The target is an (S)-ureidoglycine aminohydrolase cupin domain-containing protein from Kwoniella.

Target sequence: MSSSSSTKGGTDKRIQIFHDVNQMPLVNTKPGAWVCDLGSAEISENPYTGGIFVKDELAEDLDSASFPVNEWKYILEGEWHMVQEGKKLIARPGDVVFVPKGAAFLSLKNPFKAFFVTNRGGVQHKTYLKAKL

Starting minibinder sequence: MTDEEIDQLVEAMQEFMELIKTSDKSPDELADEYLKKQKDAGLKKAQMKFLKIFVNHEVKKFKEEN

This is the structural model for those sequences.
Amino acid sequence: MSSSSSTKGGTDKRIQIFHDVNQMPLVNTKPGAWVCDLGSAEISENPYTGGIFVKDELAEDLDSASFPVNEWKYILEGEWHMVQEGKKLIARPGDVVFVPKGAAFLSLKNPFKAFFVTNRGGVQHKTYLKAKL
Amino acid sequence: MTDEEIDQLVEAMQEFMELIKTSDKSPDELADEYLKKQKDAGLKKAQMKFLKIFVNHEVKKFKEEN
């Protein structure tokens, strides 16, 4: 009897464990920026996606005039350096960062790794990574 | 950007935040003049790109609060 591993449709009710996220395959979205969407909750009013974000030593400074989603990041490694409203902001391992939709800020090239949750769902992993970050 | 370029940008942002609070000029006029001032003072292309984003954001915020 064959077992199905398909998760089409977005109503999968199985508990998912993503072991060893440091070994997850990542998709390049911009120079030095890499993402893996791990899973999505497609609740009709409040969809969200969790994943891993990596910025490496080839990263460039990146500005945002109006951040397109609400996003939480938990910093796993390195430091996320930002500039907003005349202030330097630094998030370190163990820190949680909330970037509200509409935020205008400069994300500096410093390498870091984070777990994120962002308010989007139903988006193909590949499509979102190319369009949004 | 280098650390020095970031520091210059941060200083320019702080200066504009004070100017918009104290100037008699309209926010749009102030923004245009300030961006020209900083470009003429030698801020580089990358610094000016984000300074413009910041200044426009501050003007929008000021208009919504007043």
């Amino acid at each position: 009897m064959s077992s199905s591993s398909s998760t089409k449709g977005g109503t999968d009710k199985r508990i998912q464990i993503f072991h060893d996220v440091n070994q997850m395959p990542l998709v390049n979205t911009k120079p030095g920026a890499w993402v893996c969407d791990l899973g999505s909750a497609e609740i009709s009013e409040n969809p969200y996606t969790g994943g891993i974000f990596v910025k490496d030593e080839l990263a460039e400074d990146l500005d945002s005039a109006s951040f397109p989603v609400n996003e939480w990041k938990y910093i796993l490694e390195g430091e996320w350096h930002m500039v907003q409203e005349g202030k330097k902001l630094i998030a370190r391992p163990g820190d949680v960062v909330f970037v509200p939709k509409g935020a205008a800020f400069l994300s500096l090239k410093n390498p870091f790794k984070a777990f994120f949750v962002t308010n989007r769902g139903g988006v193909q992993h590949k499509t979102y990574l190319k369009a949004k970050l | 950007m280098t650390d020095e370029e970031i520091d210059q940008l941060v200083e320019a942002m702080q200066e504009f935040m004070e100017l918009i609070k104290t100037s008699d000029k309209s926010p749009d006029e102030l923004a245009d003049e300030y961006l020209k001032k900083q470009k003429d003072a030698g801020l580089k292309k990358a610094q000016m790109k984000f300074l413009k984003i910041f200044v426009n954001h501050e003007v929008k915020k000021f208009k919504e609060e007043n």

All structures here are computed rather than measured, and so is every effect on binding, which reflects how a model judges the predicted interface.

Is the H57R mutant better, worse, or the same as the starting design for binding the target?

Result: Better, in the prediction. In binder helix 3, His57 rests against the target's Ala104. Arginine keeps that contact and adds a salt bridge to the target's Asp63, so its length and positive charge probably explain the gain. H57R is carried forward, and this mutant becomes the running best.

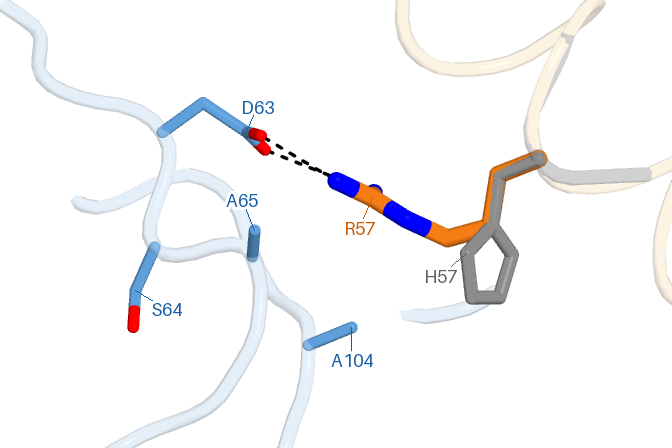
H57R near target Asp63 and Ala104, with the old binder laid onto the new pose, the old side chain gray, the new one orange and target residues blue. These views use one predicted model apiece and draw its polar contacts as dashes; the discussion ignores those that don't recur across predictions.

Is there any binding benefit from F54W with R57M?

Result: None, and the predicted liability is large. In binder helix 3, Phe54 touches target Glu85, and the bigger tryptophan also reaches Val83 and Gln84. Met57 stays against target Ala104 but cannot form the bridge to Asp63. That loss is a likely cause, although the two edits are not separated.

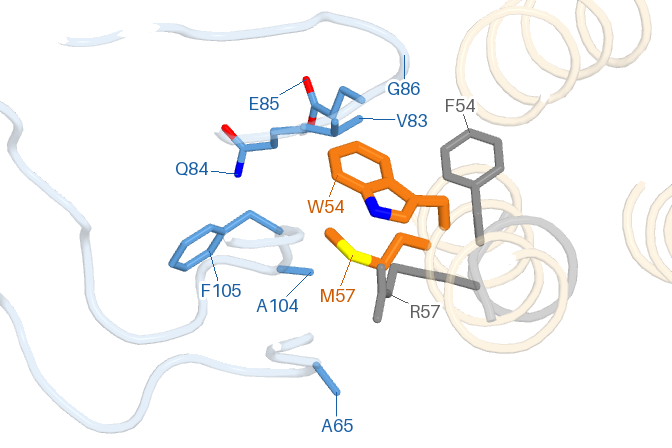
F54W and R57M beside target Val83, Gln84, Glu85 and Ala104.

Do L9K and F50R reduce how well the binder holds onto the target?

Result: Yes, the predicted hold is greatly reduced. Leu9 in binder helix 1 only grazes target Leu106, while Phe50 in helix 3 lies against target Asp61, Asp63 and Leu106. With both made charged, the binder cannot be placed reliably, perhaps because Leu106 loses its nonpolar partners.

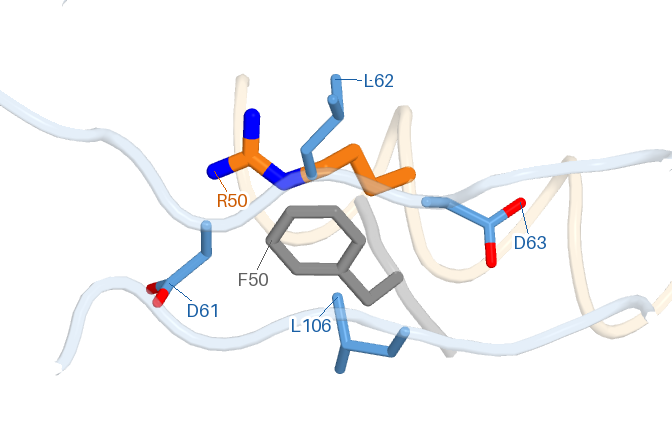
F50R near target Asp61, Asp63 and Leu106, with the mutant laid onto the earlier design's pose.

Which better describes the R57Y mutant: a stronger binder than the running best, or a weaker one?

Result: A much weaker one, as modelled. Tyrosine preserves the contact with target Ala104 but gives up the salt bridge to Asp63. The binder's Lys49 pairs with that aspartate instead, apparently without making up the loss. This lone edit suggests that position 57 needs charge as well as bulk.

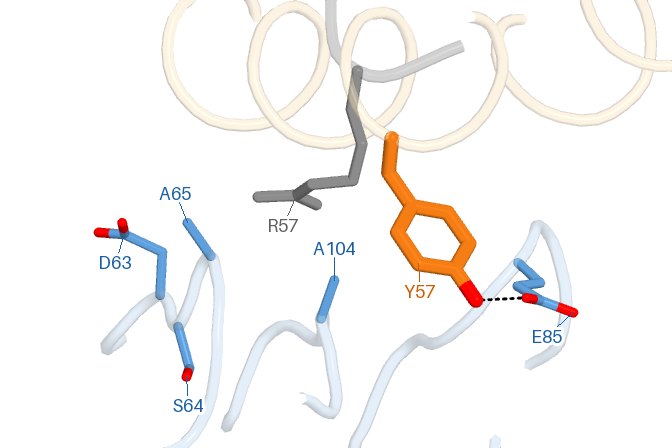
R57Y beside target Asp63, Ala65 and Ala104.

Is the mutant with A46E and R57Y better, worse, or the same as the running best?

Result: Far worse for predicted binding. The binder's Tyr57 now hydrogen-bonds to target Glu85, but again lacks arginine's bridge to Asp63. Ala46 in binder helix 3 has no regular partner, and glutamate there puts a negative charge near target Asp61. Repulsion may contribute, though R57Y is already very costly alone.

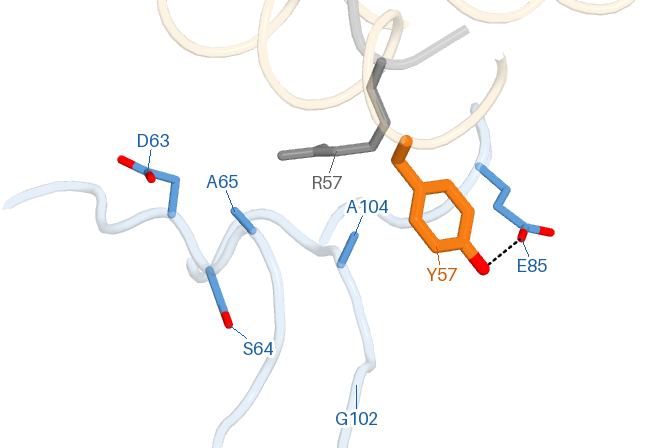
R57Y among target Asp63, Glu85 and Ala104.

Does F50L bring any binding benefit?

Result: None. It is a major predicted liability, leaving no dependable model of the complex. Leucine is still hydrophobic, so that property alone seems insufficient. The binder probably needs the broad ring of Phe50 to span target Asp61, Asp63 and Leu106.

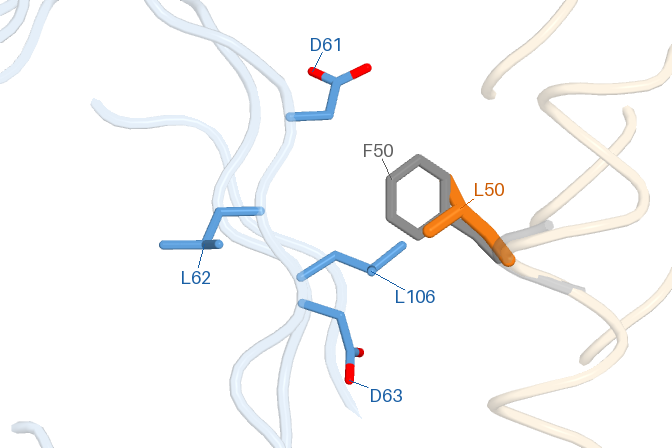
F50L with target Asp61, Asp63 and Leu106.

Do K37Q and F50H loosen the binder's hold?

Result: Yes, the computed hold is much looser. Position 37 in binder helix 2 has no lasting target contact with either side chain. His50 still meets target Asp61 and Leu106, and hydrogen-bonds to Asp63. Its smaller, more polar ring is the likelier culprit, though the pairing leaves this unproven.

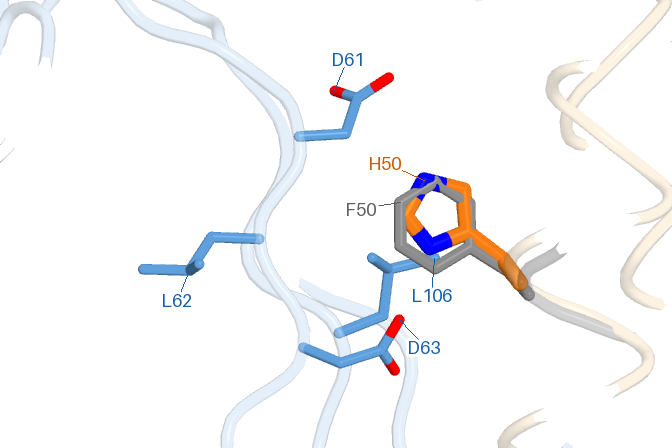
F50H beside target Asp61, Asp63 and Leu106.

Do I6Y and I53H make a stronger binder than the running best, or a weaker one?

Result: A far weaker one is predicted. Ile6 in binder helix 1 nestles against target Leu108, and Ile53 in helix 3 against target Asp63. With rings at both positions, no convincing bound arrangement emerges. Either ring might fit poorly where a branched side chain sat.

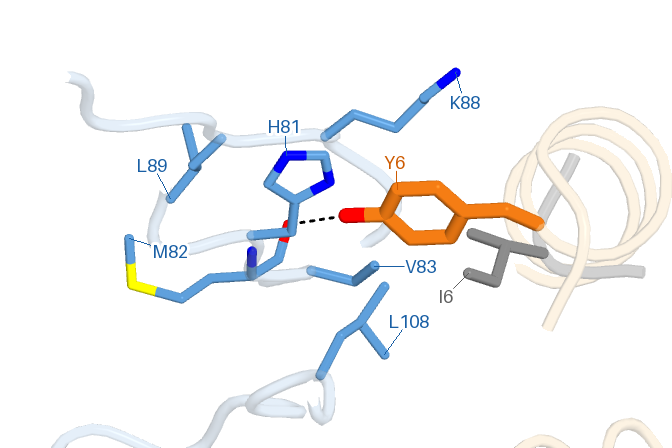
I6Y near target Val83, Lys88 and Leu108.

Is the mutant with Q14N and A41K better, worse, or the same as the running best?

Result: About the same, by prediction. Gln14 in binder helix 1 touches target Gly86 and hydrogen-bonds to its backbone, and the shorter amide of asparagine does both too. Position 41 in helix 2 has no steady partner before or after. Neither edit is kept.

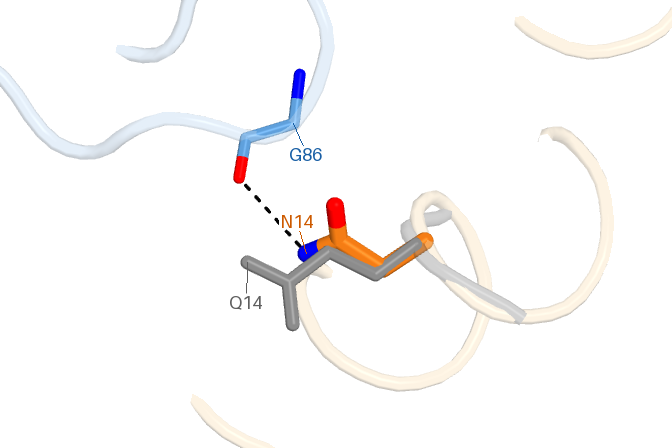
Q14N next to target Gly86.

Any binding benefit from M13K?

Result: None, and the computed penalty is large. Met13 in binder helix 1 lies against target Gly86, whereas with lysine the binder's placement becomes uncertain. A plausible reason is the cost of partly burying a charge against this target loop.

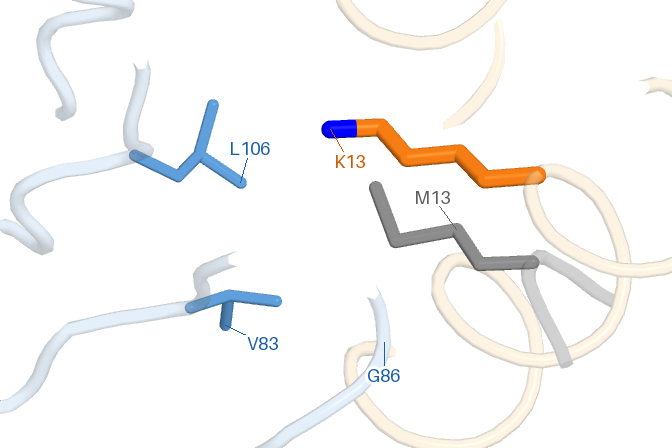
M13K near target Val83, Gly86 and Leu106.

Does F50R alone reduce the binder's hold?

Result: Yes, the modelled hold falls sharply. Like phenylalanine, arginine touches target Asp63 and Leu106, and it adds a salt bridge to Asp63 and a hydrogen bond to the backbone of Asp61. However, the binder's Arg57 loses its own bridge. The arginines may compete for one aspartate, and the new polar contacts seem a poor trade for the phenyl ring.

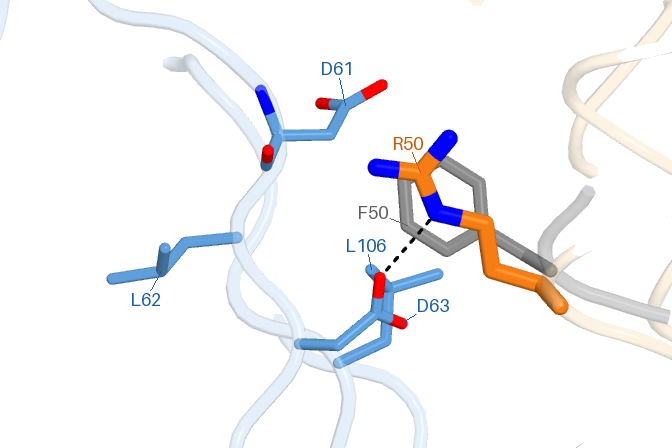
F50R beside target Asp61, Asp63 and Leu106.

Which describes the mutant with I6V and M13Q: a stronger binder than the running best, or a weaker one?

Result: A stronger binder, as predicted. The smaller Val6 keeps isoleucine's contact with target Leu108 and also meets Lys88. Gln13 lies against target Gly86, as methionine does, and adds a hydrogen bond to its backbone, which glycine leaves accessible. Either edit could supply the gain. Both join H57R in the new running best.

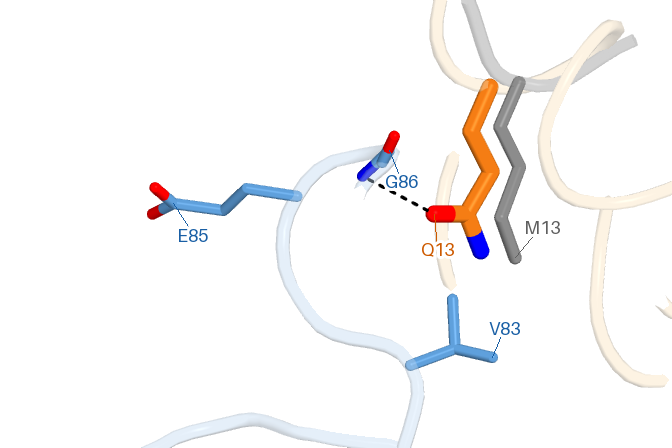
M13Q beside target Val83, Glu85 and Gly86.

Is the mutant with V6T and Q13I better, worse, or the same as this running best?

Result: Much the same in computed binding. Threonine, shaped like valine, still meets target Lys88 and Leu108. Ile13 touches target Gly86 without the hydrogen bond, while the binder's Phe54 picks up target Val83, Gln84 and Leu106. The bond may be dispensable, or the added packing may offset its loss. The edits are not kept.

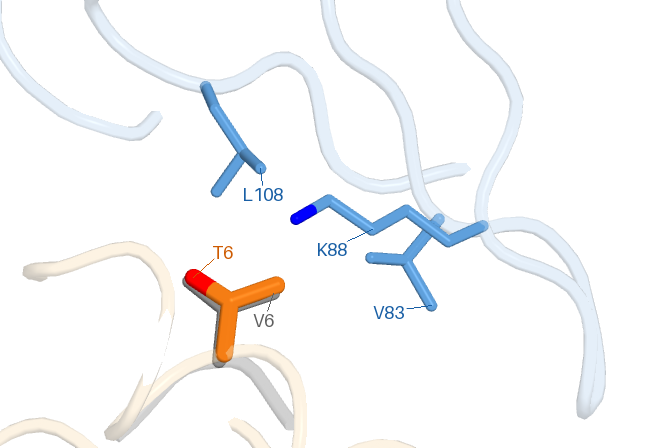
V6T with target Val83, Lys88 and Leu108.

Is there any benefit from M48L with R57H?

Result: None. The pair is a predicted liability. Position 48 in binder helix 3 makes no consistent target contact either way. Restoring histidine keeps target Ala104 within reach but removes the bridge to Asp63, the probable cause, even though the binder's Lys49 again pairs with that aspartate.

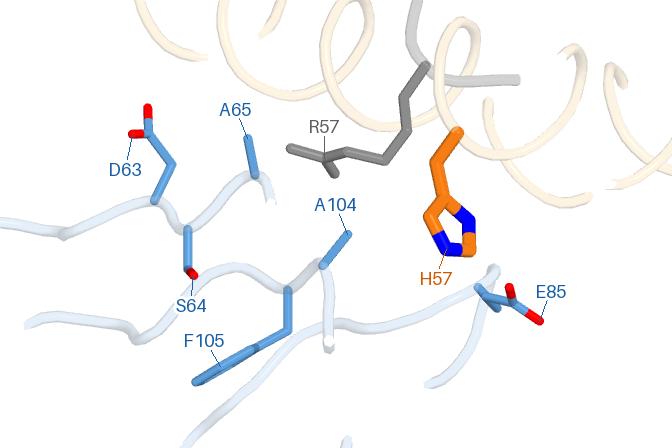
R57H near target Asp63, Ala65 and Ala104.

Do Q14N and S26P weaken the binder's hold?

Result: No, the expected hold is essentially unaffected. Asn14 retains glutamine's hydrogen bond to the backbone of target Gly86. Position 26 lies in a binder loop, where neither serine nor proline steadily engages the target. The running best stands.

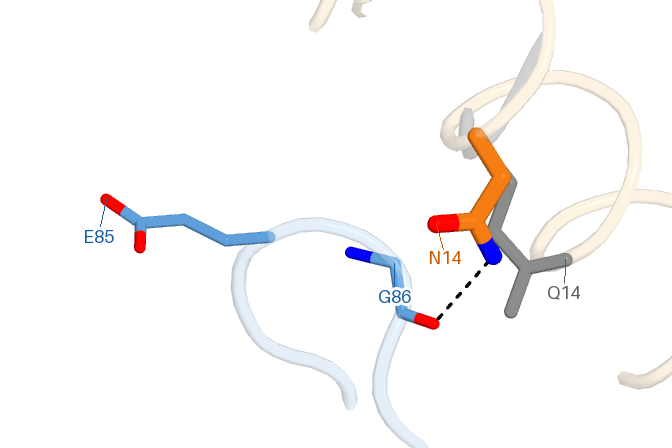
Q14N beside target Glu85 and Gly86.

Is the L9Y mutant a stronger binder than the running best, or a weaker one?

Result: Neither; it is predicted to bind about equally. Tyrosine turns a glancing touch on target Leu106 into fuller contact with Leu106 and Val83. Losses elsewhere, including the salt bridge from binder Asp7 to target Lys88, may cancel the gain. Leu9 stays.

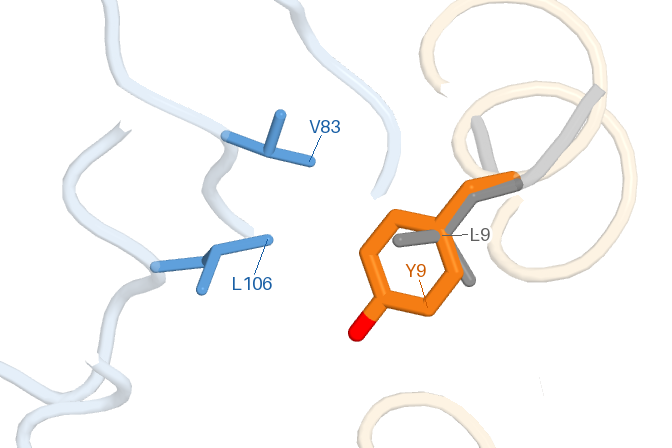
L9Y with target Val83 and Leu106.

Is the V10D mutant better, worse, or the same as the running best?

Result: Far worse in the prediction, with no trustworthy placement on the target. Val10 in binder helix 1 covers target Val83 and Gly86. Aspartate is similar in size, but would probably have to shed water against a surface that offers its charge little in return.

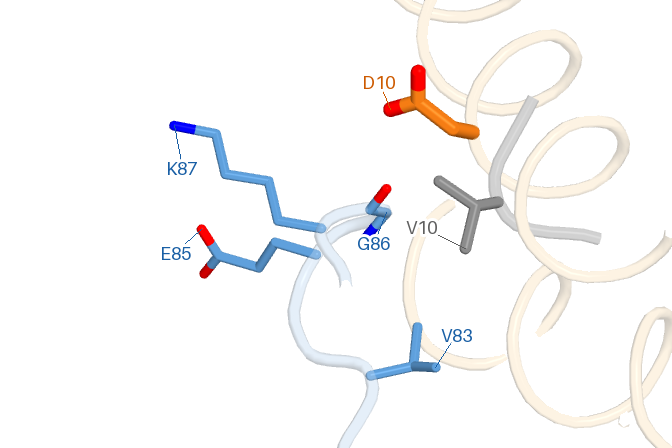
V10D near target Val83, Glu85 and Gly86.

Do Q13T and R57H offer any binding benefit?

Result: None. Together they carry a large predicted cost. Thr13 keeps the hydrogen bond to target Gly86 but no longer fits closely against it, and His57 touches target Ala104 without bridging to Asp63. The drop is larger than with M48L and R57H, hinting that the shorter threonine adds to the harm.

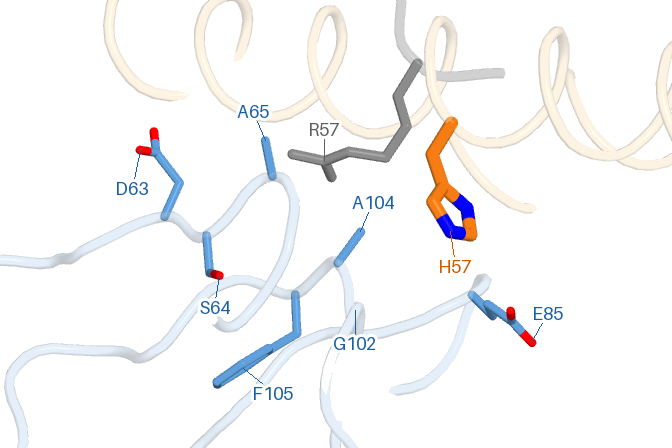
R57H among target Asp63, Glu85 and Ala104.

Does Q14N by itself reduce the binder's hold?

Result: No, the modelled hold is about unchanged. Both amides touch target Gly86 and hydrogen-bond to its backbone, so either length appears to serve. Gln14 stays.

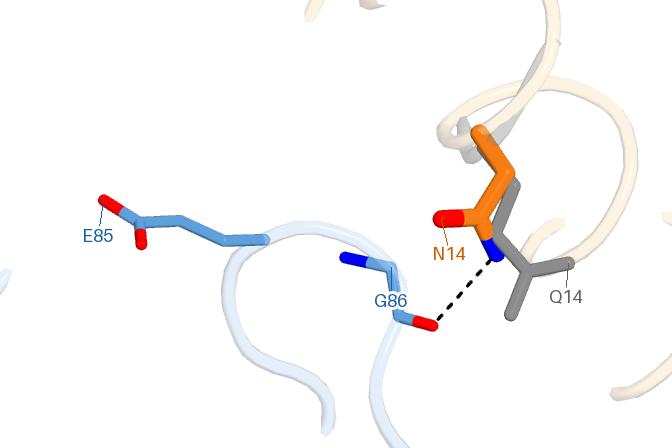
Q14N with target Glu85 and Gly86.

The overall best design carries I6V, M13Q and H57R. It is predicted to bind far better than the starting design, and its interface is modelled with confidence.

Final sequence: MTDEEVDQLVEAQQEFMELIKTSDKSPDELADEYLKKQKDAGLKKAQMKFLKIFVNREVKKFKEEN

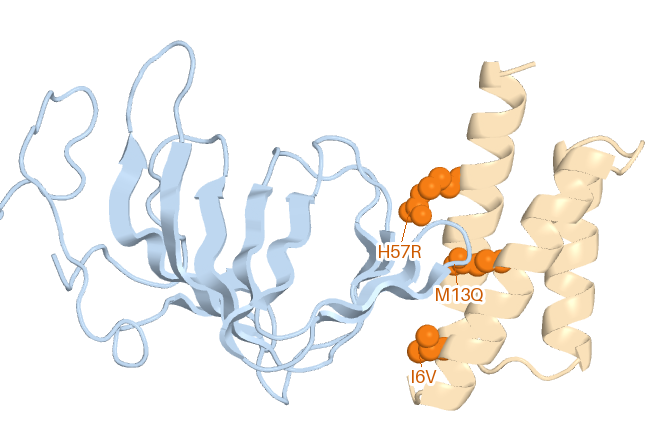
The whole final complex, with the target pale blue, the binder pale orange and the side chains that differ from the start as orange spheres.

On binder helix 3, the predictions favor phenylalanine at position 50, across target Asp61, Asp63 and Leu106, and arginine at 57, bridging to Asp63. Every mutant that replaces either fares worse. Alongside them, binder Ile53 touches target Asp63 and binder Lys61 pairs with target Glu85, though neither is tested alone.

On helix 1, they favor compact, uncharged side chains: valine at 10 against target Val83 and Gly86, and valine or perhaps threonine at 6 against target Lys88 and Leu108. Position 13 suits a neutral residue that lies against target Gly86, such as glutamine or isoleucine, and position 14 accepts either amide for its hydrogen bond to that glycine's backbone.

The predictions argue against aspartate at binder position 10, lysine at 13, and giving up the Phe50 ring or the Arg57 salt bridge, even in exchange for new contacts.